The target is a bacterial stress protein: MFRHIVLLAWTADATAEQKADAAAQLAKLPGAIPEIRHYEIGVDAGVNEGNHDLAVVADFDDVDGYLVYRDHPAHLAVITDYLKPILATRAAVQHQL

The starting antibody Fv, with each chain numbered sequentially: VH: EVQLVESGGGLVQPGGSLKLSCAASGFTFSDSYMNWVRQAPGKGLEWVARILADFFSYDTYYADSVKDRFTISRDDSKNTAYLQMNNLKTEDTAVYYCARQALDGPFGLDYWGQGTLVTVSS VL: QTVVTQEPSLTVSPGGTVTLTCGSSTGAITYLNYVNWVQQKPGQAPRGLIGSTSNRFSGTPARFSGSLLGGKAALTLSGVQPEDEAEYYCLLIYSLSVVFGGGTKLTVL

Co-folded model of the target and the binder:
Amino acid sequence: MFRHIVLLAWTADATAEQKADAAAQLAKLPGAIPEIRHYEIGVDAGVNEGNHDLAVVADFDDVDGYLVYRDHPAHLAVITDYLKPILATRAAVQHQL
Amino acid sequence: EVQLVESGGGLVQPGGSLKLSCAASGFTFSDSYMNWVRQAPGKGLEWVARILADFFSYDTYYADSVKDRFTISRDDSKNTAYLQMNNLKTEDTAVYYCARQALDGPFGLDYWGQGTLVTVSS
Amino acid sequence: QTVVTQEPSLTVSPGGTVTLTCGSSTGAITYLNYVNWVQQKPGQAPRGLIGSTSNRFSGTPARFSGSLLGGKAALTLSGVQPEDEAEYYCLLIYSLSVVFGGGTKLTVL
């Protein structure tokens, strides 16, 4: 199993509706991309100042499954239409399970 | 109208260096992958390098024949992609094209520049 | 070290139908290879025709269609025009690389 973890931070001018739409559109991706074996989305709980705003954890059979996801039309559409307009920073880590 | 204009080609000795530029207009440059593809005289197309968009941290990929000698880069504020070519060899002689990799439609190399000639000769 | 193989040359009459093929040395081509077809006329820069195996890029005439056929990618030209005389390259997109075929020279006689 191959795990892809991403942390997203939104721009200061992102609206609550834009943030909710971004999370909702990401949540639809497992239904469109069969290579996703497990998929979790978490909105930051707001406990510590300086946290990112959203976490995405995606699991695949192997790295090739992740690369299909990375370049998948459904995933790229969410990025361009919902994430990039409000994105300030992104961090990622990937590891074997 | 999408336009890609390559520049920086010329005559260079073996072991020399050149930097190619690809000036882009007519689309959102920051939302695309960029590729360099070369064509030796009388030969077919050979992929050289790819650079991803900002969202994917500008990750780079290279053909084995150029790995560790060539570096692809981009400056989204200038709508320009680059190819730094070091330790050039005679087999690097080719017309170098830049090509846009579309992300918001069919996946692939949809628009190409006119090319710039690189000649590596003693 | 993947090799992508195309017919070196093909001939077709104006108004005819021709199919160009693209095969991989590593196995059957699938939709996950995002096959492209690229046209290059003599003395000109290449032009993208087809991406994602079967989808026409903007401005590609409807007589060009892409498909998978028997473990190969195929480009079919129906109702060929004299201006379709060109070299046609396929390419496969892999996770870490892009591999071009050797090209097919199409002659329209």
């Amino acid at each position: 199993m191959f795990r892809h973890i991403v942390l997203l931070a939104w721009t200061a001018d992102a609206t609550a509706e834009q943030k909710a739409d971004a999370a909702a559109q990401l949540a639809k991706l497992p239904g469109a991309i069969p290579e996703i074996r497990h998929y979790e989305i978490g909105v930051d709980a707001g406990v510590n100042e300086g946290n990112h705003d959203l976490a995405v954890v995606a699991d695949f059979d192997d790295v090739d499954g992740y690369l299909v996801y990375r370049d998948h039309p459904a995933h790229l559409a969410v990025i361009t239409d919902y994430l990039k307009p409000i994105l300030a920073t992104r961090a990622a880590v990937q590891h074997q399970l | 109208e999408v336009q890609l204009v390559e520049s920086g080609g010329g005559l260079v000795q073996p072991g020399g260096s050149l930097k190619l530029s690809c000036a882009a207009s007519g689309f959102t440059f920051s939302d695309s992958y960029m590729n360099w593809v070369r064509q030796a005289p009388g030969k077919g197309l050979e992929w050289v390098a790819r650079i991803l968009a900002d969202f994917f941290s500008y990750d780079t990929y290279y053909a084995d024949s150029v790995k560790d000698r060539f570096t692809i880069s981009r400056d989204d504020s200038k709508n320009t992609a680059y190819l730094q070519m070091n330790n050039l060899k005679t087999e690097d002689t080719a017309v170098y094209y830049c090509a846009r990799q579309a992300l918001d439609g069919p996946f692939g190399l949809d628009y190409w520049g006119q090319g710039t000639l690189v000649t590596v000769s003693s | 070290q993947t090799v992508v193989t195309q017919e070196p040359s093909l001939t077709v009459s104006p108004g005819g139908t021709v199919t160009l093929t693209c095969g991989s040395s590593t196995g059957a081509i699938t939709y996950l290879n995002y096959v492209n077809w690229v046209q290059q006329k003599p003395g000109q820069a290449p032009r993208g025709l087809i991406g994602s195996t079967s989808n026409r890029f903007s401005g590609t005439p409807a007589r060009f269609s892409g498909s998978l056929l028997g473990g190969k990618a195929a480009l079919t030209l129906s109702g060929v025009q004299p201006e379709d005389e060109a070299e046609y390259y396929c390419l496969l997109i892999y996770s870490l690389s892009v591999v071009f075929g050797g090209g097919t020279k199409l002659t329209v006689l």

All structures and effects described here come from structure prediction, and no binding has been measured.

## Step 1: Heavy-chain Leu52

Changing heavy-chain Leu52 to Glu makes the modelled interaction much weaker. In CDR-H2 of the parent, the leucine rests against target Arg70. Glutamate might seem a natural partner for arginine, but the variant has no reliable pose, which suggests that nonpolar packing matters more here than opposite charge.

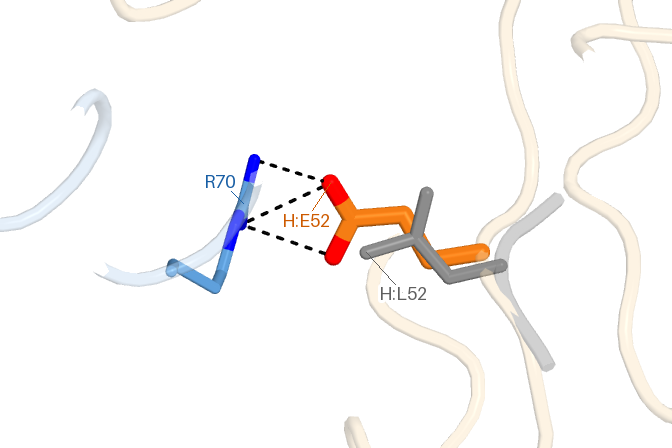
Heavy-chain Leu52 (gray) to Glu (orange), with target Arg70 (blue). Dashes in these pictures mark polar contacts in a single prediction; only those that persist from model to model count as bonds in the text.

## Step 2: Light-chain Ser95

Light-chain Ser95 to Trp gives a large predicted loss. The small CDR-L3 serine sits against target Leu67, whereas with tryptophan the antibody cannot be placed with confidence. The bulky indole probably lacks room.

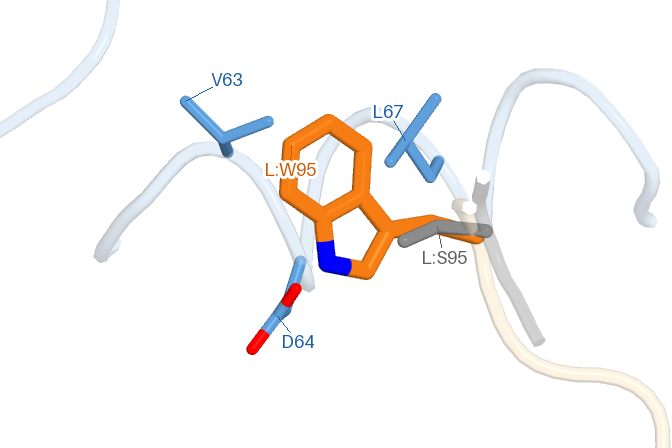
Light-chain Ser95 to Trp, with target Val63, Asp64 and Leu67.

## Step 3: Light-chain Ser95

Light-chain Ser95 to Pro gives a large predicted gain, and this variant becomes the parent. Proline keeps the contact with target Leu67, and a backbone hydrogen bond to target Arg70 appears. Its compact ring restricts the backbone and may hold the loop in a shape that suits the target helix.

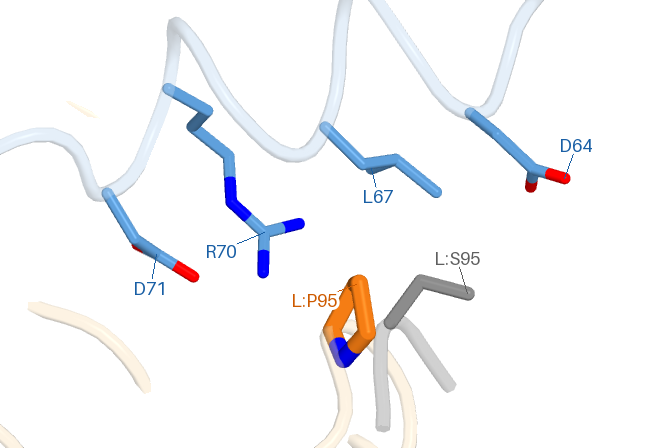
Light-chain Ser95 to Pro, with target Asp64, Leu67, Arg70 and Asp71.

## Step 4: Heavy-chain Phe55 and Phe56

With heavy-chain Phe55 to Ser and Phe56 to Ser together, the modelled interaction weakens sharply. In the parent's CDR-H2, Phe55 covers target Ile79, Leu83, Leu87 and Arg90, while Phe56 meets target Arg70, His75, Leu76 and Ile79. The variant has no dependable pose, probably because small polar side chains cannot cover this largely hydrophobic surface.

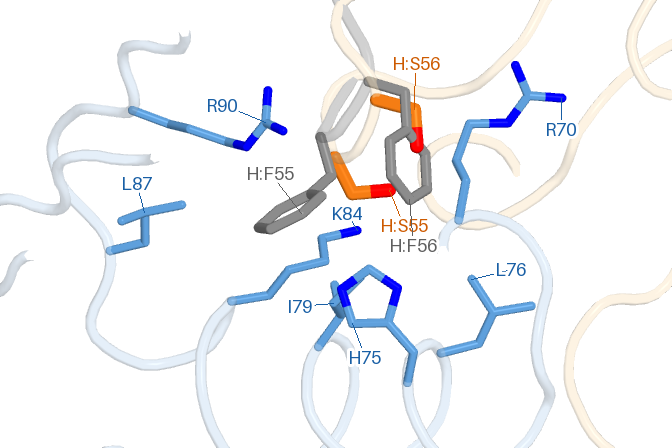
Heavy-chain Phe55 to Ser and Phe56 to Ser, laid onto the parent's pose, with target Arg70, Leu76, Ile79 and Leu87.

## Step 5: Light-chain Leu32

Editing light-chain Leu32 to Ser brings a predicted loss. This CDR-L1 position touches target Val68 with either side chain. Serine adds a hydrogen bond to target Glu35, and light-chain Tyr34 now reaches target Pro73, but these contacts apparently do not repay the loss of leucine's nonpolar bulk.

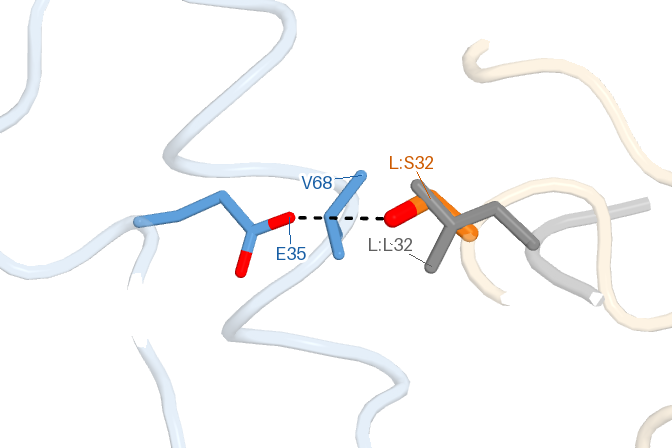
Light-chain Leu32 to Ser, with target Glu35 and Val68.

## Step 6: Heavy-chain Phe55 and Phe56

Pairing heavy-chain Phe55 to Leu with Phe56 to Glu leaves the modelled interaction far weaker. The parent's aromatic packing around target Ile79 gives way to an uncertain pose. Leucine offers less surface and glutamate brings charge to a nonpolar patch, so either edit could be responsible.

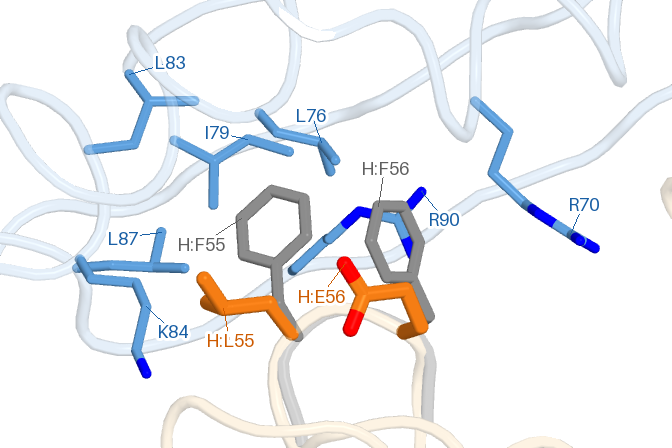
Heavy-chain Phe55 to Leu and Phe56 to Glu, laid onto the parent's pose, with target Arg70, Leu76, Ile79 and Leu83.

## Step 7: Heavy-chain Arg50

Heavy-chain Arg50 to Glu produces a large predicted loss. This CDR-H2 arginine lies close to target Arg70, so reversing its charge looks attractive, yet no trustworthy complex emerges. The contacts do not explain why.

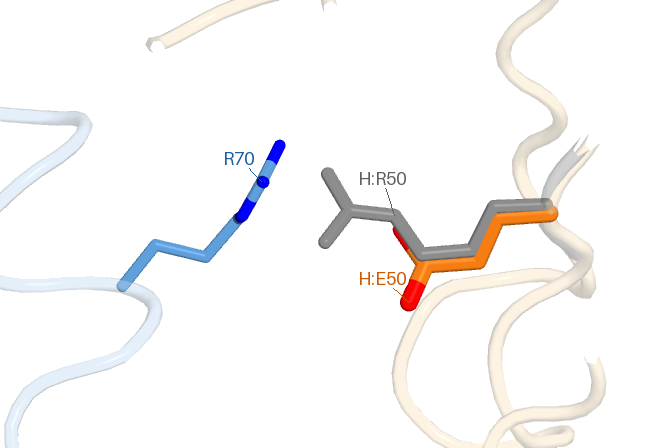
Heavy-chain Arg50 to Glu, laid onto the parent's pose, with target Arg70.

## Step 8: Heavy-chain Leu52

After heavy-chain Leu52 to Asp, the modelled interaction is much weaker. Leucine lies against target Arg70, while aspartate, like glutamate, leaves the pose unresolved. Two acids of different length now fare alike, pointing to the charge or the lost hydrophobic surface as the likely cause.

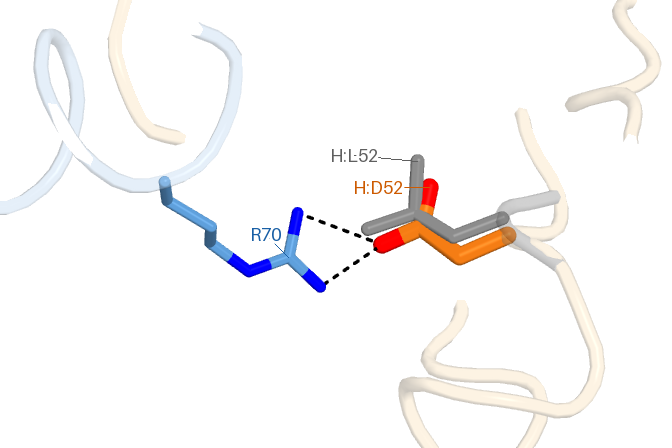
Heavy-chain Leu52 to Asp, with target Arg70.

## Step 9: Heavy-chain Gly105

Heavy-chain Gly105 to Glu strengthens the modelled interaction and is carried forward. The CDR-H3 glycine has no consistent target contact, and glutamate only grazes target Pro73. Meanwhile, light-chain Tyr34 settles against that proline, and heavy-chain Phe107 loses contact with target Asp71. The benefit may therefore be indirect, arising from a shift in how the loops sit.

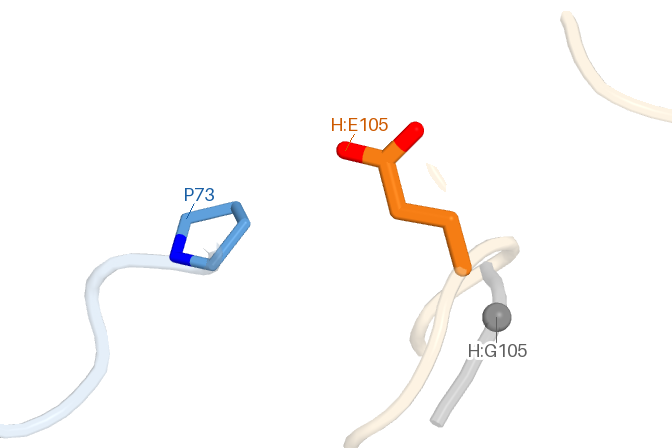
Heavy-chain Gly105 to Glu, with target Pro73.

## Step 10: Heavy-chain Phe107

Changing heavy-chain Phe107 to Lys causes a large predicted loss. The CDR-H3 ring spans target Pro73 and Leu76, but lysine retains only Pro73. Heavy-chain Ser30 also loses its backbone hydrogen bond to target Lys84, and light-chain Leu32 leaves target Val68. The ring may thus help seat both chains.

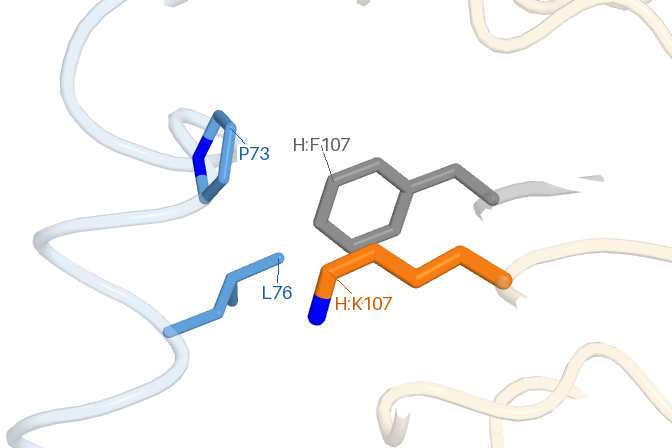
Heavy-chain Phe107 to Lys, with target Pro73 and Leu76.

## Step 11: Light-chain Tyr34

With light-chain Tyr34 to Leu, the modelled interaction gets much weaker. The CDR-L1 tyrosine rests on target Pro73, whereas leucine makes no lasting contact, and light-chain Leu32 again parts from target Val68. Aromatic rings stack well on proline, an arrangement that a shorter, branched side chain probably cannot reproduce.

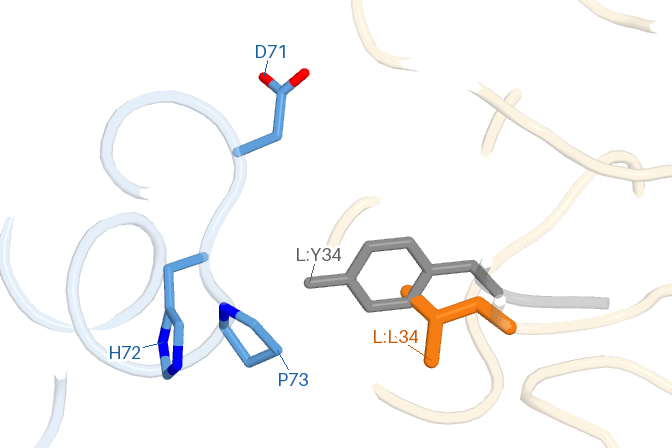
Light-chain Tyr34 to Leu, with target Asp71, His72 and Pro73.

## Step 12: Heavy-chain Phe55

Heavy-chain Phe55 to Asp leads to a large predicted loss. The parent's packing around target Ile79, Leu83 and Leu87 and its backbone hydrogen bond to target Arg90 give way to a poorly defined complex. An edit at this position alone is enough, plausibly because burying a charge among nonpolar residues is costly.

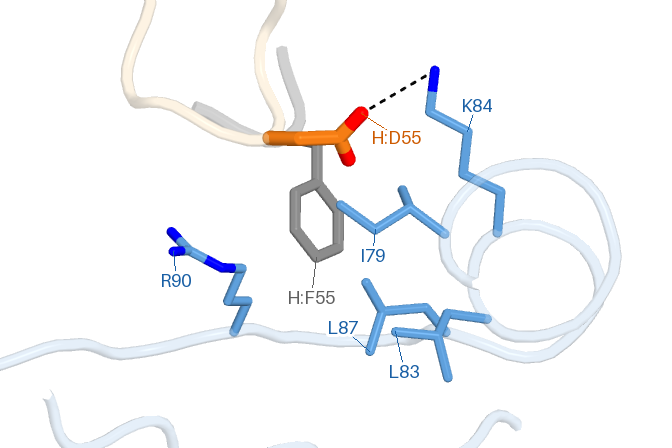
Heavy-chain Phe55 to Asp, with target Ile79, Leu83, Leu87 and Arg90.

## Step 13: Heavy-chain Ser30 and Ala53

Together, heavy-chain Ser30 to Asp and Ala53 to Ile yield a predicted gain, and both enter the parent. Position 30 in CDR-H1 keeps its backbone hydrogen bond to target Lys84, and position 53 in CDR-H2 has no stable target contact before or after. Heavy-chain Asp31 newly touches target Thr80. Added negative charge near the lysine could help, as could firmer packing within the antibody, but the two edits' contributions cannot be separated.

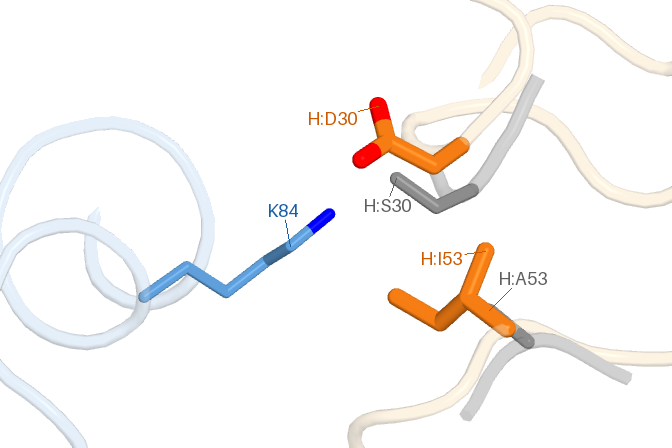
Heavy-chain Ser30 to Asp and Ala53 to Ile, with target Lys84.

## Step 14: Heavy-chain Asp30 and Phe56

Combining heavy-chain Asp30 to Ile with Phe56 to Tyr weakens the modelled interaction. Isoleucine preserves the backbone hydrogen bond to target Lys84 but removes a complementary charge. Tyrosine still touches target Arg70 and Ile79 and adds a hydrogen bond to the Arg70 backbone, while giving up target His75 and Leu76. Either change might account for the result.

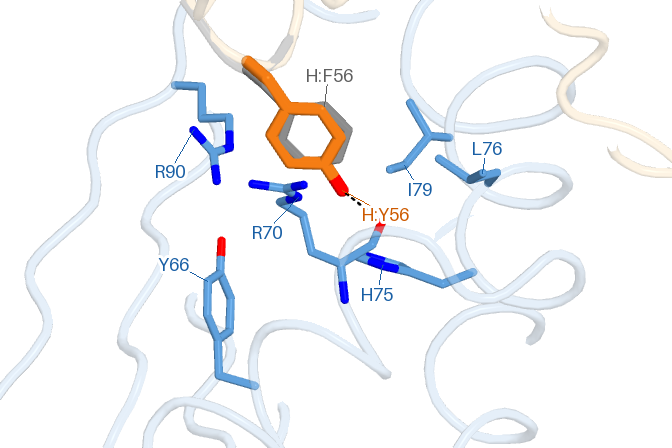
Heavy-chain Phe56 to Tyr, with target Arg70, His75, Leu76 and Ile79.

## Step 15: Light-chain Pro95

Returning light-chain Pro95 to Ser results in a predicted loss. Serine keeps both the contact with target Leu67 and the backbone hydrogen bond to target Arg70. That bond therefore does not require proline, whose advantage more likely lies in loop rigidity or nonpolar fit.

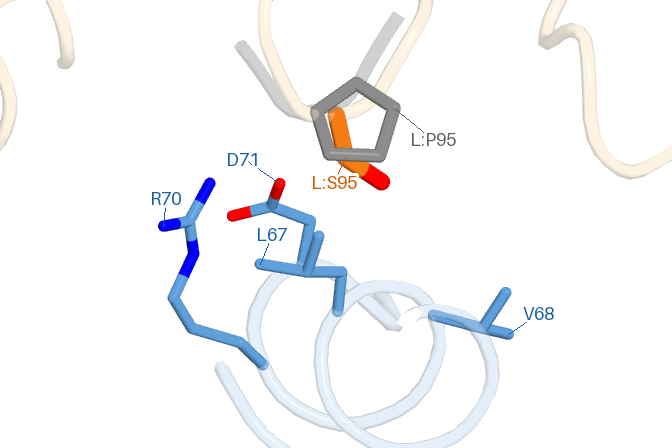
Light-chain Pro95 to Ser, with target Leu67, Val68, Arg70 and Asp71.

## Step 16: Heavy-chain Phe55

Heavy-chain Phe55 to Tyr leaves the modelled interaction essentially unchanged, and the parent keeps phenylalanine. Tyrosine covers the same target residues, Ile79, Leu83, Leu87 and Arg90, and retains the backbone hydrogen bond to Arg90. The shared ring appears to do the work, with the hydroxyl simply tolerated.

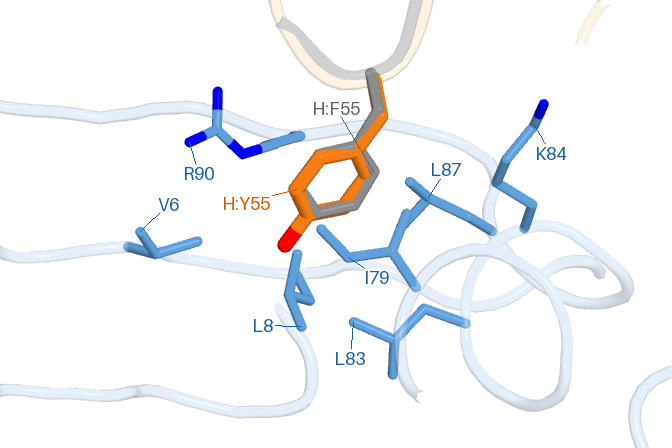
Heavy-chain Phe55 to Tyr, with target Ile79, Leu83, Leu87 and Arg90.

## Step 17: Heavy-chain Leu103

With heavy-chain Leu103 to Gln, the modelled interaction gets weaker. Both side chains reach from CDR-H3 to target Leu76, but a polar amide is probably a poorer partner for that leucine than a hydrocarbon is.

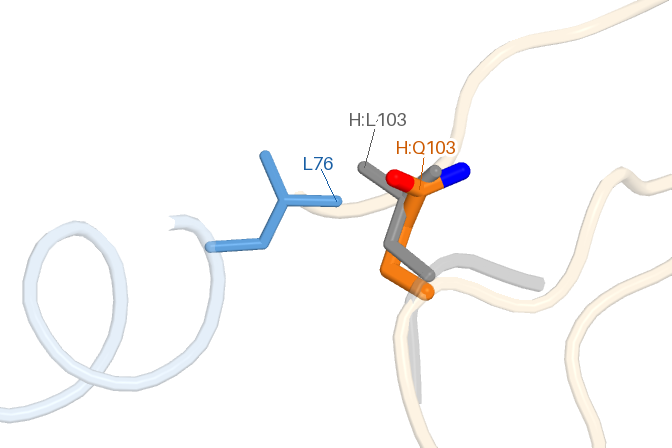
Heavy-chain Leu103 to Gln, with target Leu76.

## The resulting design

The best design of the series is: VH: EVQLVESGGGLVQPGGSLKLSCAASGFTFDDSYMNWVRQAPGKGLEWVARILIDFFSYDTYYADSVKDRFTISRDDSKNTAYLQMNNLKTEDTAVYYCARQALDEPFGLDYWGQGTLVTVSS VL: QTVVTQEPSLTVSPGGTVTLTCGSSTGAITYLNYVNWVQQKPGQAPRGLIGSTSNRFSGTPARFSGSLLGGKAALTLSGVQPEDEAEYYCLLIYPLSVVFGGGTKLTVL

It carries light-chain Ser95 to Pro and heavy-chain Ser30 to Asp, Ala53 to Ile and Gly105 to Glu. Its interface is confidently modelled, and the predicted gain over the start is large.

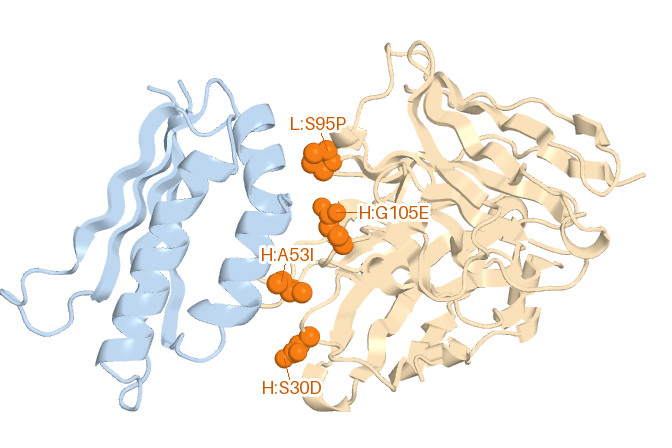
The whole final complex, with the target pale blue, the antibody pale orange and side chains that differ from the start as orange spheres.

Against this target, the predictions favor aromatic and nonpolar coverage of the helical surface. Heavy-chain position 55 takes Phe or Tyr over target Ile79, Leu83 and Leu87. Phe is the best-supported choice at heavy-chain 56, though it is varied only in paired edits. Around target Pro73 and Leu76, the preference is for heavy-chain Phe107 and Leu103 and light-chain Tyr34. Heavy-chain Leu52 suits target Arg70, while light-chain Pro95 and Leu32 suit target Leu67 and Val68, respectively.

Acidic residues are favored selectively: heavy-chain Asp31 forms a salt bridge with target Lys84, heavy-chain Asp30 does well together with Ile53, and heavy-chain Glu105 helps with little direct contact. The predictions argue against acids at heavy-chain 50, 52 and 55 despite nearby target arginines, against a bulky side chain at light-chain 95, and against trading hydrophobic packing for polar groups.